The most distinctive residue at this site is an aspartate: in response regulators, it is the one that typically receives a phosphate. The target is a response regulator from Bacteroidota, possibly shown as a single domain. The binder is a nanobody, and both chains are numbered sequentially along the sequences below, not by an antibody scheme.

Target: MMKQILLIDDDAIINYLHSHILRSKFPTIPIIVFENGLKALEYLNNNGTFSYLIFLDINMPIMSGWEFLEAVSTENTDLDLQIHLVTSSIDPADKLKAKQYPLVFSYLVKPLRVKDLTHLPHL
Starting binder: QVQLQESGGGLVEAGGSLRLSCLGSGLDSFSRQTGWFRQAPGKEREFVASIKKNDERKNYADSVKGRFTISRDNAKNTVYLQMSSLKPEDTAVYYCAGGSRNMIKVWGQGTQVTVSS

Predicted complex (target, then binder):
Amino acid sequence: MMKQILLIDDDAIINYLHSHILRSKFPTIPIIVFENGLKALEYLNNNGTFSYLIFLDINMPIMSGWEFLEAVSTENTDLDLQIHLVTSSIDPADKLKAKQYPLVFSYLVKPLRVKDLTHLPHL
Amino acid sequence: QVQLQESGGGLVEAGGSLRLSCLGSGLDSFSRQTGWFRQAPGKEREFVASIKKNDERKNYADSVKGRFTISRDNAKNTVYLQMSSLKPEDTAVYYCAGGSRNMIKVWGQGTQVTVSS
Repeated sequence: MMKQILLIDDDAIINYLHSHILRSKFPTIPIIVFENGLKALEYLNNNGTFSYLIFLDINMPIMSGWEFLEAVSTENTDLDLQIHLVTSSIDPADKLKAKQYPLVFSYLVKPLRVKDLTHLPHL
Repeated sequence: QVQLQESGGGLVEAGGSLRLSCLGSGLDSFSRQTGWFRQAPGKEREFVASIKKNDERKNYADSVKGRFTISRDNAKNTVYLQMSSLKPEDTAVYYCAGGSRNMIKVWGQGTQVTVSS
């Protein structure tokens, strides 16, 4: 199955950094960047033919990471999603909340490091 | 036309301090995010620090956390990088970058920082 990486973060500096790191580790997988959850959700609703590896920020305007998670978790769809939350928050309540979403595979502290990617399953 | 100009680089001894400035010109130079990157000779450009417009979210590379502080002065349209406890490995050309939406829109020309042992 063809794979795509989605970066969903409203911070262009962080998206540049994370794209560079991800391209280094996954040079053959296309990376698509979205500035908010709504644009990413619209893309998924119109392009559901891939297996998606998603790096999702929580604090975004228009549609937050939590709102995005709720939308994709409650929609009756056949999307193949693996979501990694990427956040600056160290609040234990946010980490506990993330565990309530089966689509969330990990909770990562921003900015991503190369070693954070070596623990991901082969896609 | 949007431009960024770095200043404040120079030669400093290990353990010393420098403050870099990134002055924006034109509308929306720092519309949402500003970042500092650096590039040592023979190495790829690496992330140093970033700040969002409202100064609520700052991010730092592990190698500079606790030693560098990013800040913003909206009245002067300037972003600062306060560097303390400098090490020879901090030697690099430092670039600022302005981001909007999901992309970097502009890069500065860079300022050299050299830390002698």

That aspartate is the target's D57. Nearby lie two more acids, D10 and D11, and a lysine, K110, so the pocket is strongly charged. Beside it runs a helix offering a greasier surface, with I13, Y16 and L17.

In the starting model, the binder addresses both halves. From CDR2, R57 forms a salt bridge with the target's D57 and K52 forms one with D10, while the binder's N59 hydrogen-bonds to S88. In CDR1, Q33 hydrogen-bonds to the backbone of D10 and A12. The framework residues F37 and F47 cover I13 and its neighbors, joined by I104 from CDR3. At the edge, the binder's D62 pairs with the target's R113.

Nothing here was measured in a laboratory: the structures are modelled, and each effect was judged by how a structure prediction model scored the interface.

## N102K

The first design changed CDR3 residue N102 to lysine, and it ranked far lower than the start. N102 had hydrogen-bonded to the backbone of the target's V33 and rested against V33 and E35. With K102, the model settled on no reliable placement, so there are no new contacts to read. Lysine is longer than asparagine and charged, and perhaps this spot cannot absorb that change. The starting binder remained the working design.

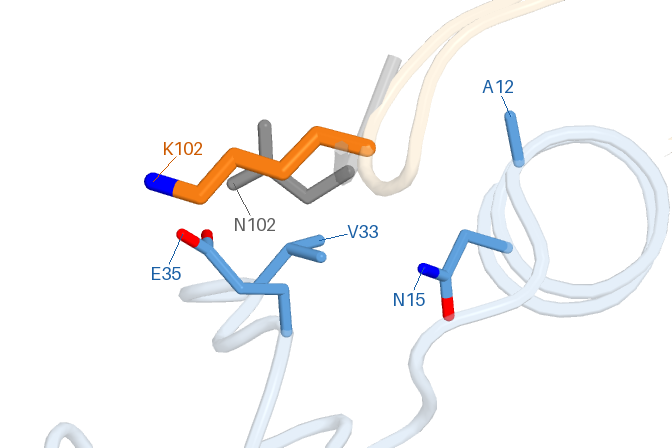
N102K in close-up, old side chain gray and new one orange, with the target's A12, N15, V33 and E35 in blue. The close-ups each come from a single predicted structure, whose polar contacts are dashed; only those that persist from model to model count as bonds in the text.

## R57Y

Here the CDR2 arginine facing the target's D57 became tyrosine, and the design ranked about level with the working design. R57 had bridged D57 and hydrogen-bonded to the backbone of the target's N59, though it also sat near the like-charged K110. Y57 kept only packing against the target's N59. Meanwhile, the binder's K52 turned to D57 and to that same backbone. A plausible reading is that one positive charge stood in for another. The mutation was not carried forward.

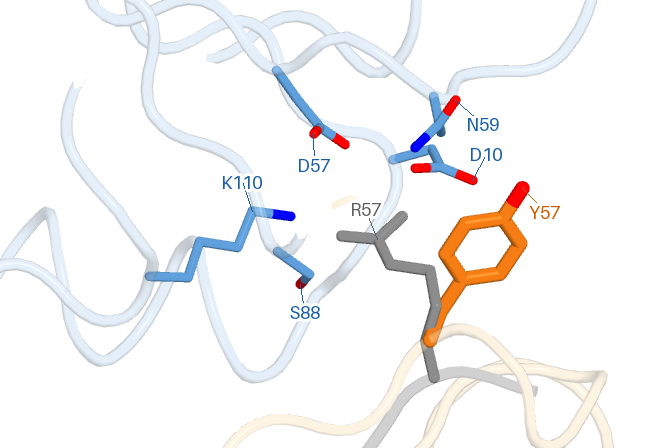
R57Y in close-up, with the target's D10, D57, N59, S88 and K110.

## K52N + R101S

Two mutations arrived together, K52N in CDR2 and R101S in CDR3, and the pair is a better predicted binder than the start. K52's salt bridge with D10 gave way to a hydrogen bond from N52. R101 had leaned on the target's E35 while sitting close to the like-charged K39; S101 hydrogen-bonds to E35 instead. Elsewhere, the binder's N54 gained a hydrogen bond to D10, and Q33 lost the one to A12's backbone. Relief from the repulsion near K39 may have helped, but nothing here separates the two mutations. Together they became the working design.

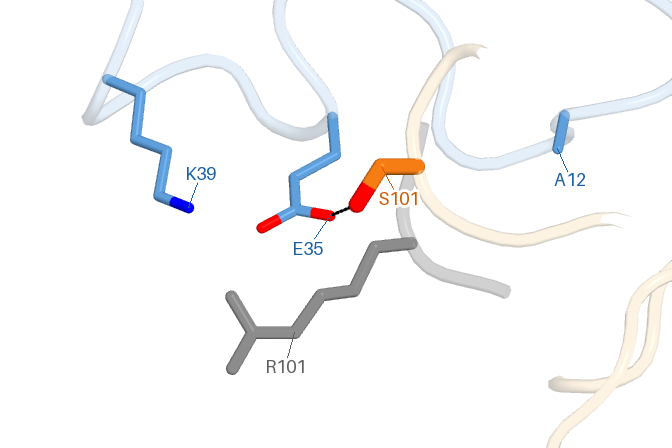
The R101S half of the pair in close-up, with the target's A12, E35 and K39.

## K105A

K105, late in CDR3, was cut back to alanine, and the resulting design ranks higher than its predecessor. Neither side chain holds a steady contact with the target. Around it, the binder's N102 came to rest on N15, while I104 let go of I13. These small shifts do not explain the gain. K105A was kept, and the working design now carried it alongside N52 and S101.

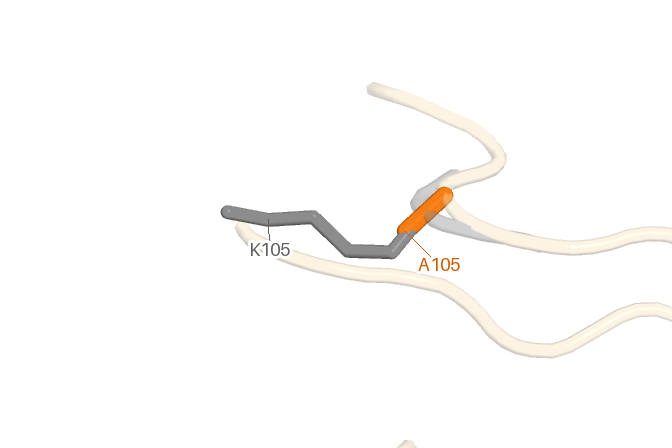
K105A in close-up, with no target residue near enough to be drawn.

## N59S

The binder's N59, in CDR2, was replaced by serine, and the design is predicted to bind much more weakly. N59 had hydrogen-bonded to S88 while resting on I14 and K110. S59 only brushes those residues. Serine is also polar, but it is shorter, so the likely problem is reach. I104 regained its packing on I13, which evidently did not compensate. The working design stayed as it was.

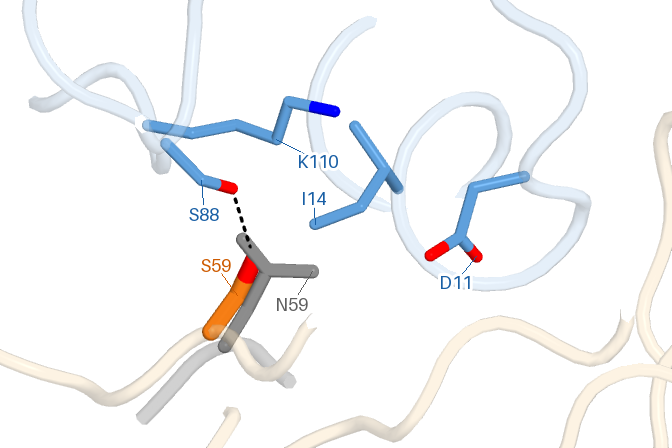
N59S in close-up, with the target's D11, I14, S88 and K110.

## N52R

This design put a long positive side chain back at position 52, as arginine, and it is a poorer predicted binder than the working design. On paper the swap looks favorable: N52's hydrogen bond to D10 became a salt bridge, with added packing on D11. Yet the binder's N54 lost its hydrogen bond to D10, and R57 lost its salt bridge to the same acid. R52 may simply have displaced partners that were already using D10. Asparagine was retained.

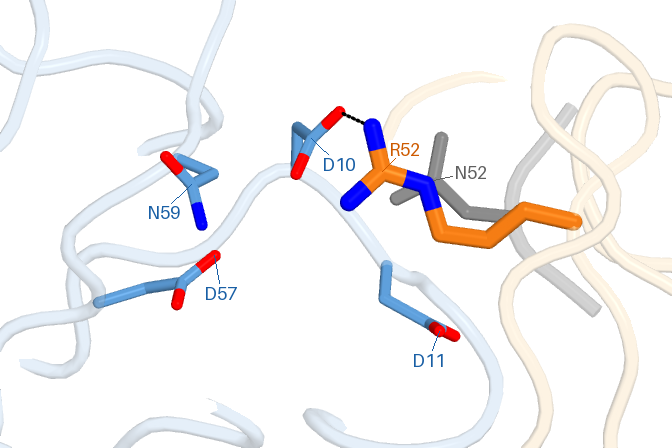
N52R in close-up, with the target's D10, D11, D57 and N59.

## Q33K

In CDR1, Q33 became lysine, and the design fell far below the working design in rank. Q33 had hydrogen-bonded to the backbone of D10 and lain against D11 and A12. A positive charge beside two acids might seem welcome, but the model found no dependable arrangement for this variant. Without one, the contacts cannot say why. Glutamine stayed in place.

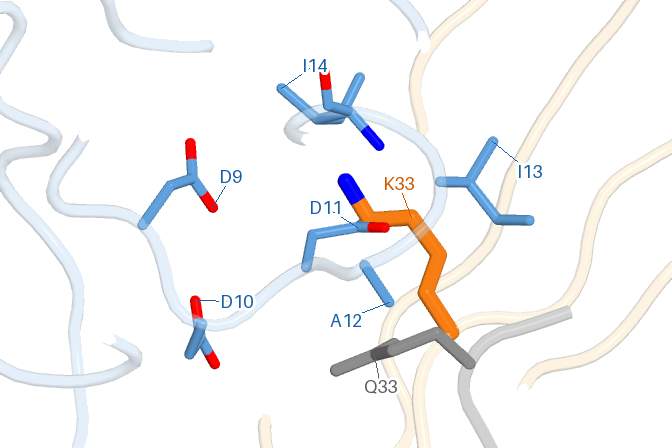
Q33K laid onto the earlier design's pose, with the target's D9, D10, D11, A12, I13 and I14.

## Q33S

The same CDR1 position was next shortened to serine, and this version is predicted to bind more tightly than the working design. S33 gave up the hydrogen bond to D10's backbone and the packing on A12, keeping only its place against D11. A gain despite lost contacts suggests that a small side chain may sit more easily here than a long one. Q33S was carried forward, joining N52, S101 and A105.

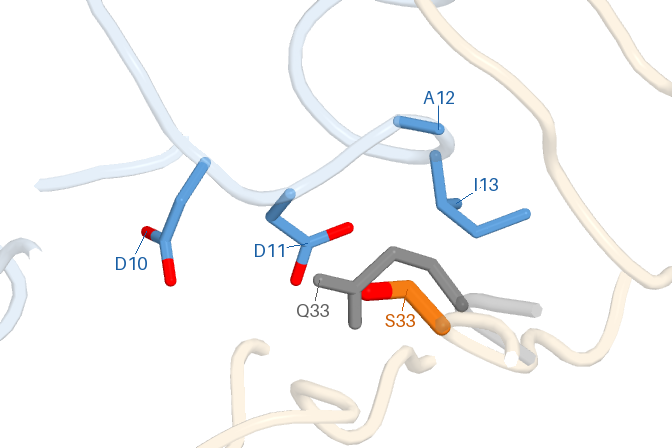
Q33S in close-up, with the target's D10, D11, A12 and I13.

## S101T

S101 in CDR3 was changed to threonine, with essentially no effect on the ranking. Serine had only grazed A12 and N15; threonine grazes them too, along with E35. The two side chains are similar, differing by one methyl group, and neither holds the target firmly, so a flat result is unsurprising. The working design kept serine.

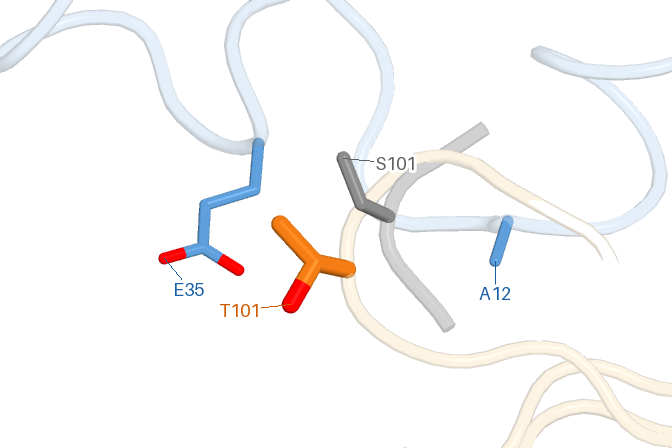
S101T in close-up, with the target's A12 and E35.

## G35D

CDR1's G35 was given an aspartate side chain, and the design ranked far lower. The glycine lies close to the target's I13, making only a fleeting contact. For D35, the model offered no trustworthy pose. Aspartate brings both bulk and negative charge to a spot near D11, and either could be at fault; this mutation alone cannot tell them apart. Glycine stayed.

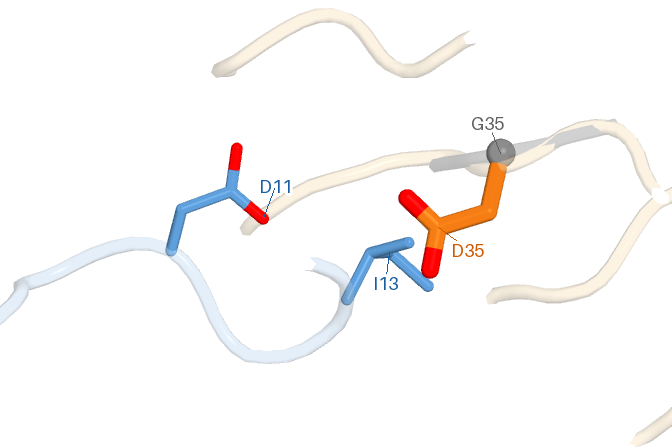
G35D laid onto the earlier design's pose, with the target's D11 and I13.

## G35L

Leucine was then tried at the same glycine, and it too is a far poorer predicted binder. Its greasy side chain might have been expected to suit neighboring I13, but again no reliable pose emerged. Leucine carries no charge, so repulsion cannot account for both results at this position. What the two replacements share is added size, which is the simpler inference. The working design was unchanged.

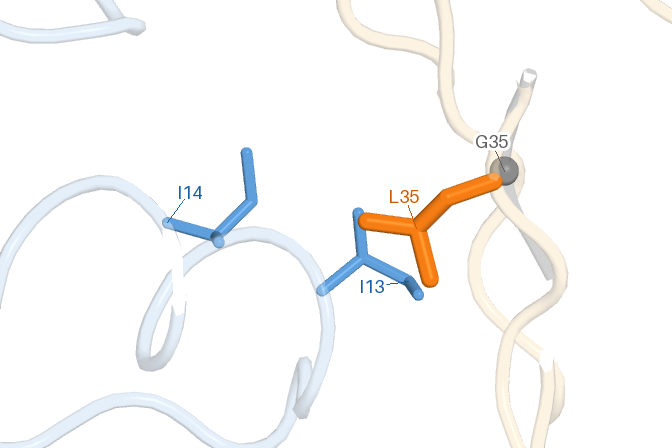
G35L laid onto the earlier design's pose, with the target's I13 and I14.

## D55L

At D55 in CDR2, leucine replaced aspartate, and the design is predicted to bind more weakly. D55 had made only slight contact with the target's N59, whereas L55 packs against M60. There were other gains: S33 hydrogen-bonded to A12's backbone, S50 to D11, and F37 reached L17. Against these stood the loss of N54's hydrogen bond to D10, which may have mattered more than the new greasy contact. Aspartate was kept.

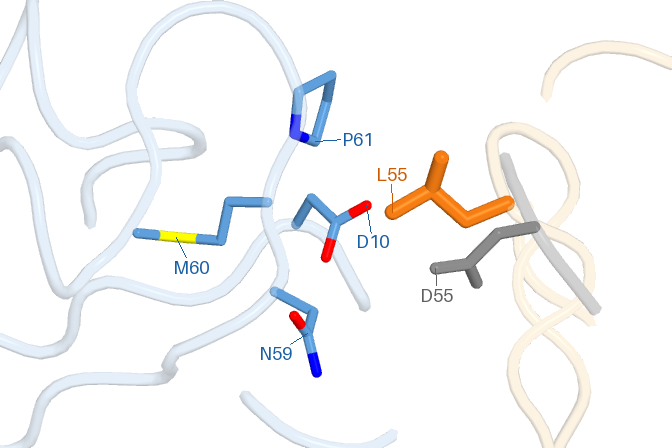
D55L in close-up, with the target's D10, N59, M60 and P61.

## G99P

G99, near the start of CDR3, became proline, and the design ranked far below the working design. The glycine had merely skimmed A12 and I13; P99 packs on A12, and W107 picked up Y16. In exchange, the binder's N102 lost its packing on V33. Proline is bulkier and stiffer than glycine, so it may have pushed the loop away from a favorable shape. The mutation was dropped.

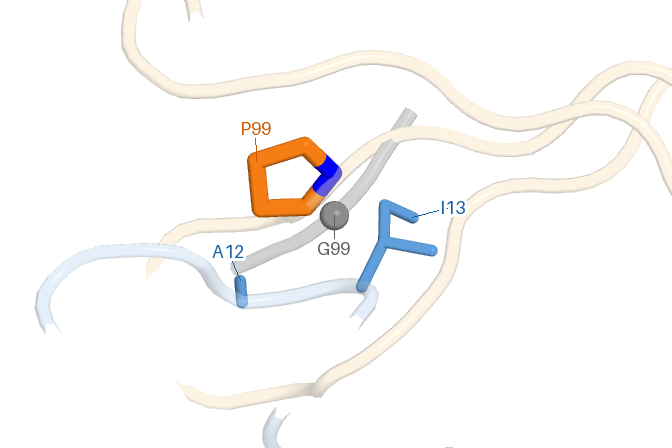
G99P in close-up, with the target's A12 and I13.

## S33E + N102P

This design joined S33E in CDR1 to N102P in CDR3, and it is predicted to bind far more weakly. The binder's whole pose moved. E33 sits near the like-charged D11, while P102 has lost its hold on V33 and only skims the residues around it. N52 and N54 no longer hydrogen-bond to D10, and R57 no longer bridges D57. Repulsion between E33 and D11 may contribute, but the mutations came together and cannot be judged separately. Neither was carried forward.

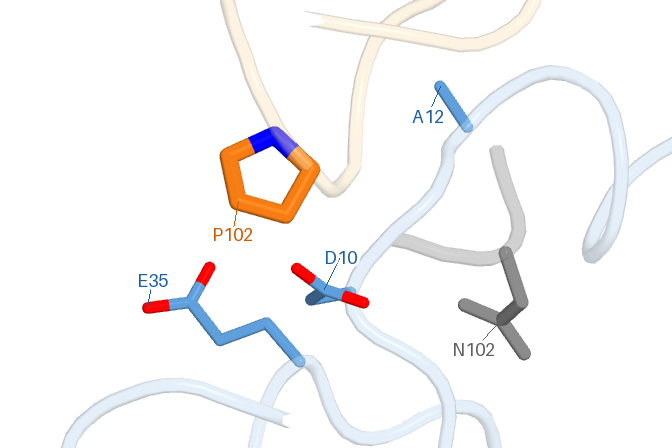
N102P in close-up, with the old binder laid onto the new pose and the target's D10, A12 and E35.

## S101D

Position 101 was tested once more, now with aspartate, and the design ranked about the same as the working design. S101's faint touches on A12 and N15 disappeared, leaving D101 with no lasting contact, while W107 gained packing on Y16. A side chain that barely engages the target probably has little to lose. Serine remained.

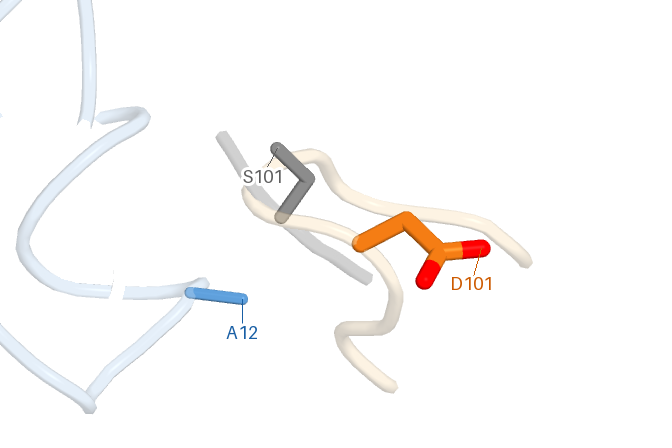
S101D in close-up, with the target's A12.

## G99L

Leucine took the place of G99, and the design is a far poorer predicted binder. L99 itself packs on A12, I13 and Y16, R32 forms a salt bridge with E35, and M103 reaches N15 and Y16. But N102 came away from V33, and I104 from Y16. The added bulk may have gained its own contacts by displacing neighbors that were better placed. Glycine held its position, and the working design stood.

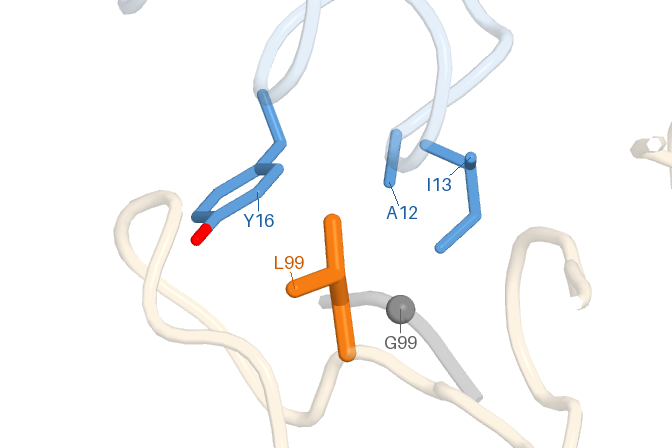
G99L in close-up, with the target's A12, I13 and Y16.

## The design that came through

The best design overall carries K52N, R101S, K105A and Q33S, and it ranks far higher than the starting binder. Its interface is modelled with confidence, though whether it binds in reality is unknown.

Final binder: QVQLQESGGGLVEAGGSLRLSCLGSGLDSFSRSTGWFRQAPGKEREFVASINKNDERKNYADSVKGRFTISRDNAKNTVYLQMSSLKPEDTAVYYCAGGSSNMIAVWGQGTQVTVSS

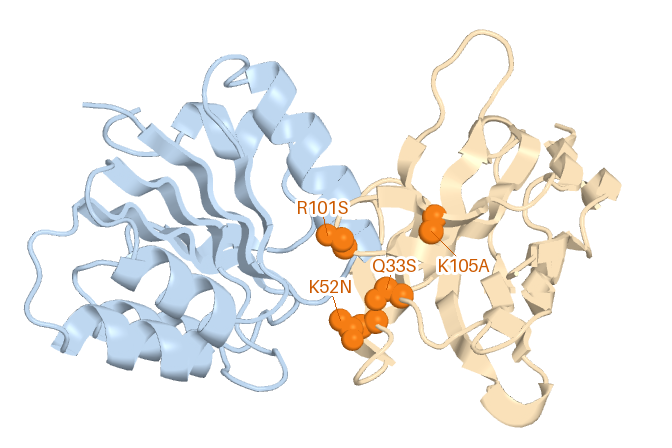
The whole final complex, target pale blue and binder pale orange, with the side chains that differ from the start as orange spheres.

## What this target wants from a binder

The predictions favor meeting the acidic pocket with a few well-shared polar contacts. In the final model, N52 and N54 hydrogen-bond to D10, while R57 bridges both D10 and D57. Position 52 appears to want a modest polar side chain: arginine ranked lower there, although the benefit of replacing the original lysine was never separated from R101S. R57 looks useful but not irreplaceable, since tyrosine ranked level when K52 was present to take over.

The binder's N59 deserves protection, because shortening it to serine cost its grip on S88, I14 and K110. Position 33 favors a small serine over glutamine, and lysine fared badly. Glutamate is also doubtful there, though it was tried only alongside N102P. Asparagine at 102 seems worth keeping against V33: lysine failed alone, proline only in company.

The glycines at 35 and 99 are best left bare, as every larger side chain tried at either ranked far lower, even when it made new contacts. Aspartate at 55 is preferred to leucine. Position 101 is forgiving among serine, threonine and aspartate, and alanine is favored over lysine at 105 for reasons the contacts do not show.

Against the greasy helix surface, F37, F47 and I104 supply the matching side chains, and D62 answers R113. None of these was varied, so their importance is inferred from the model alone. The broader lesson is to avoid adding bulk or charge merely to win one more contact, since here that often came at the expense of contacts already in place.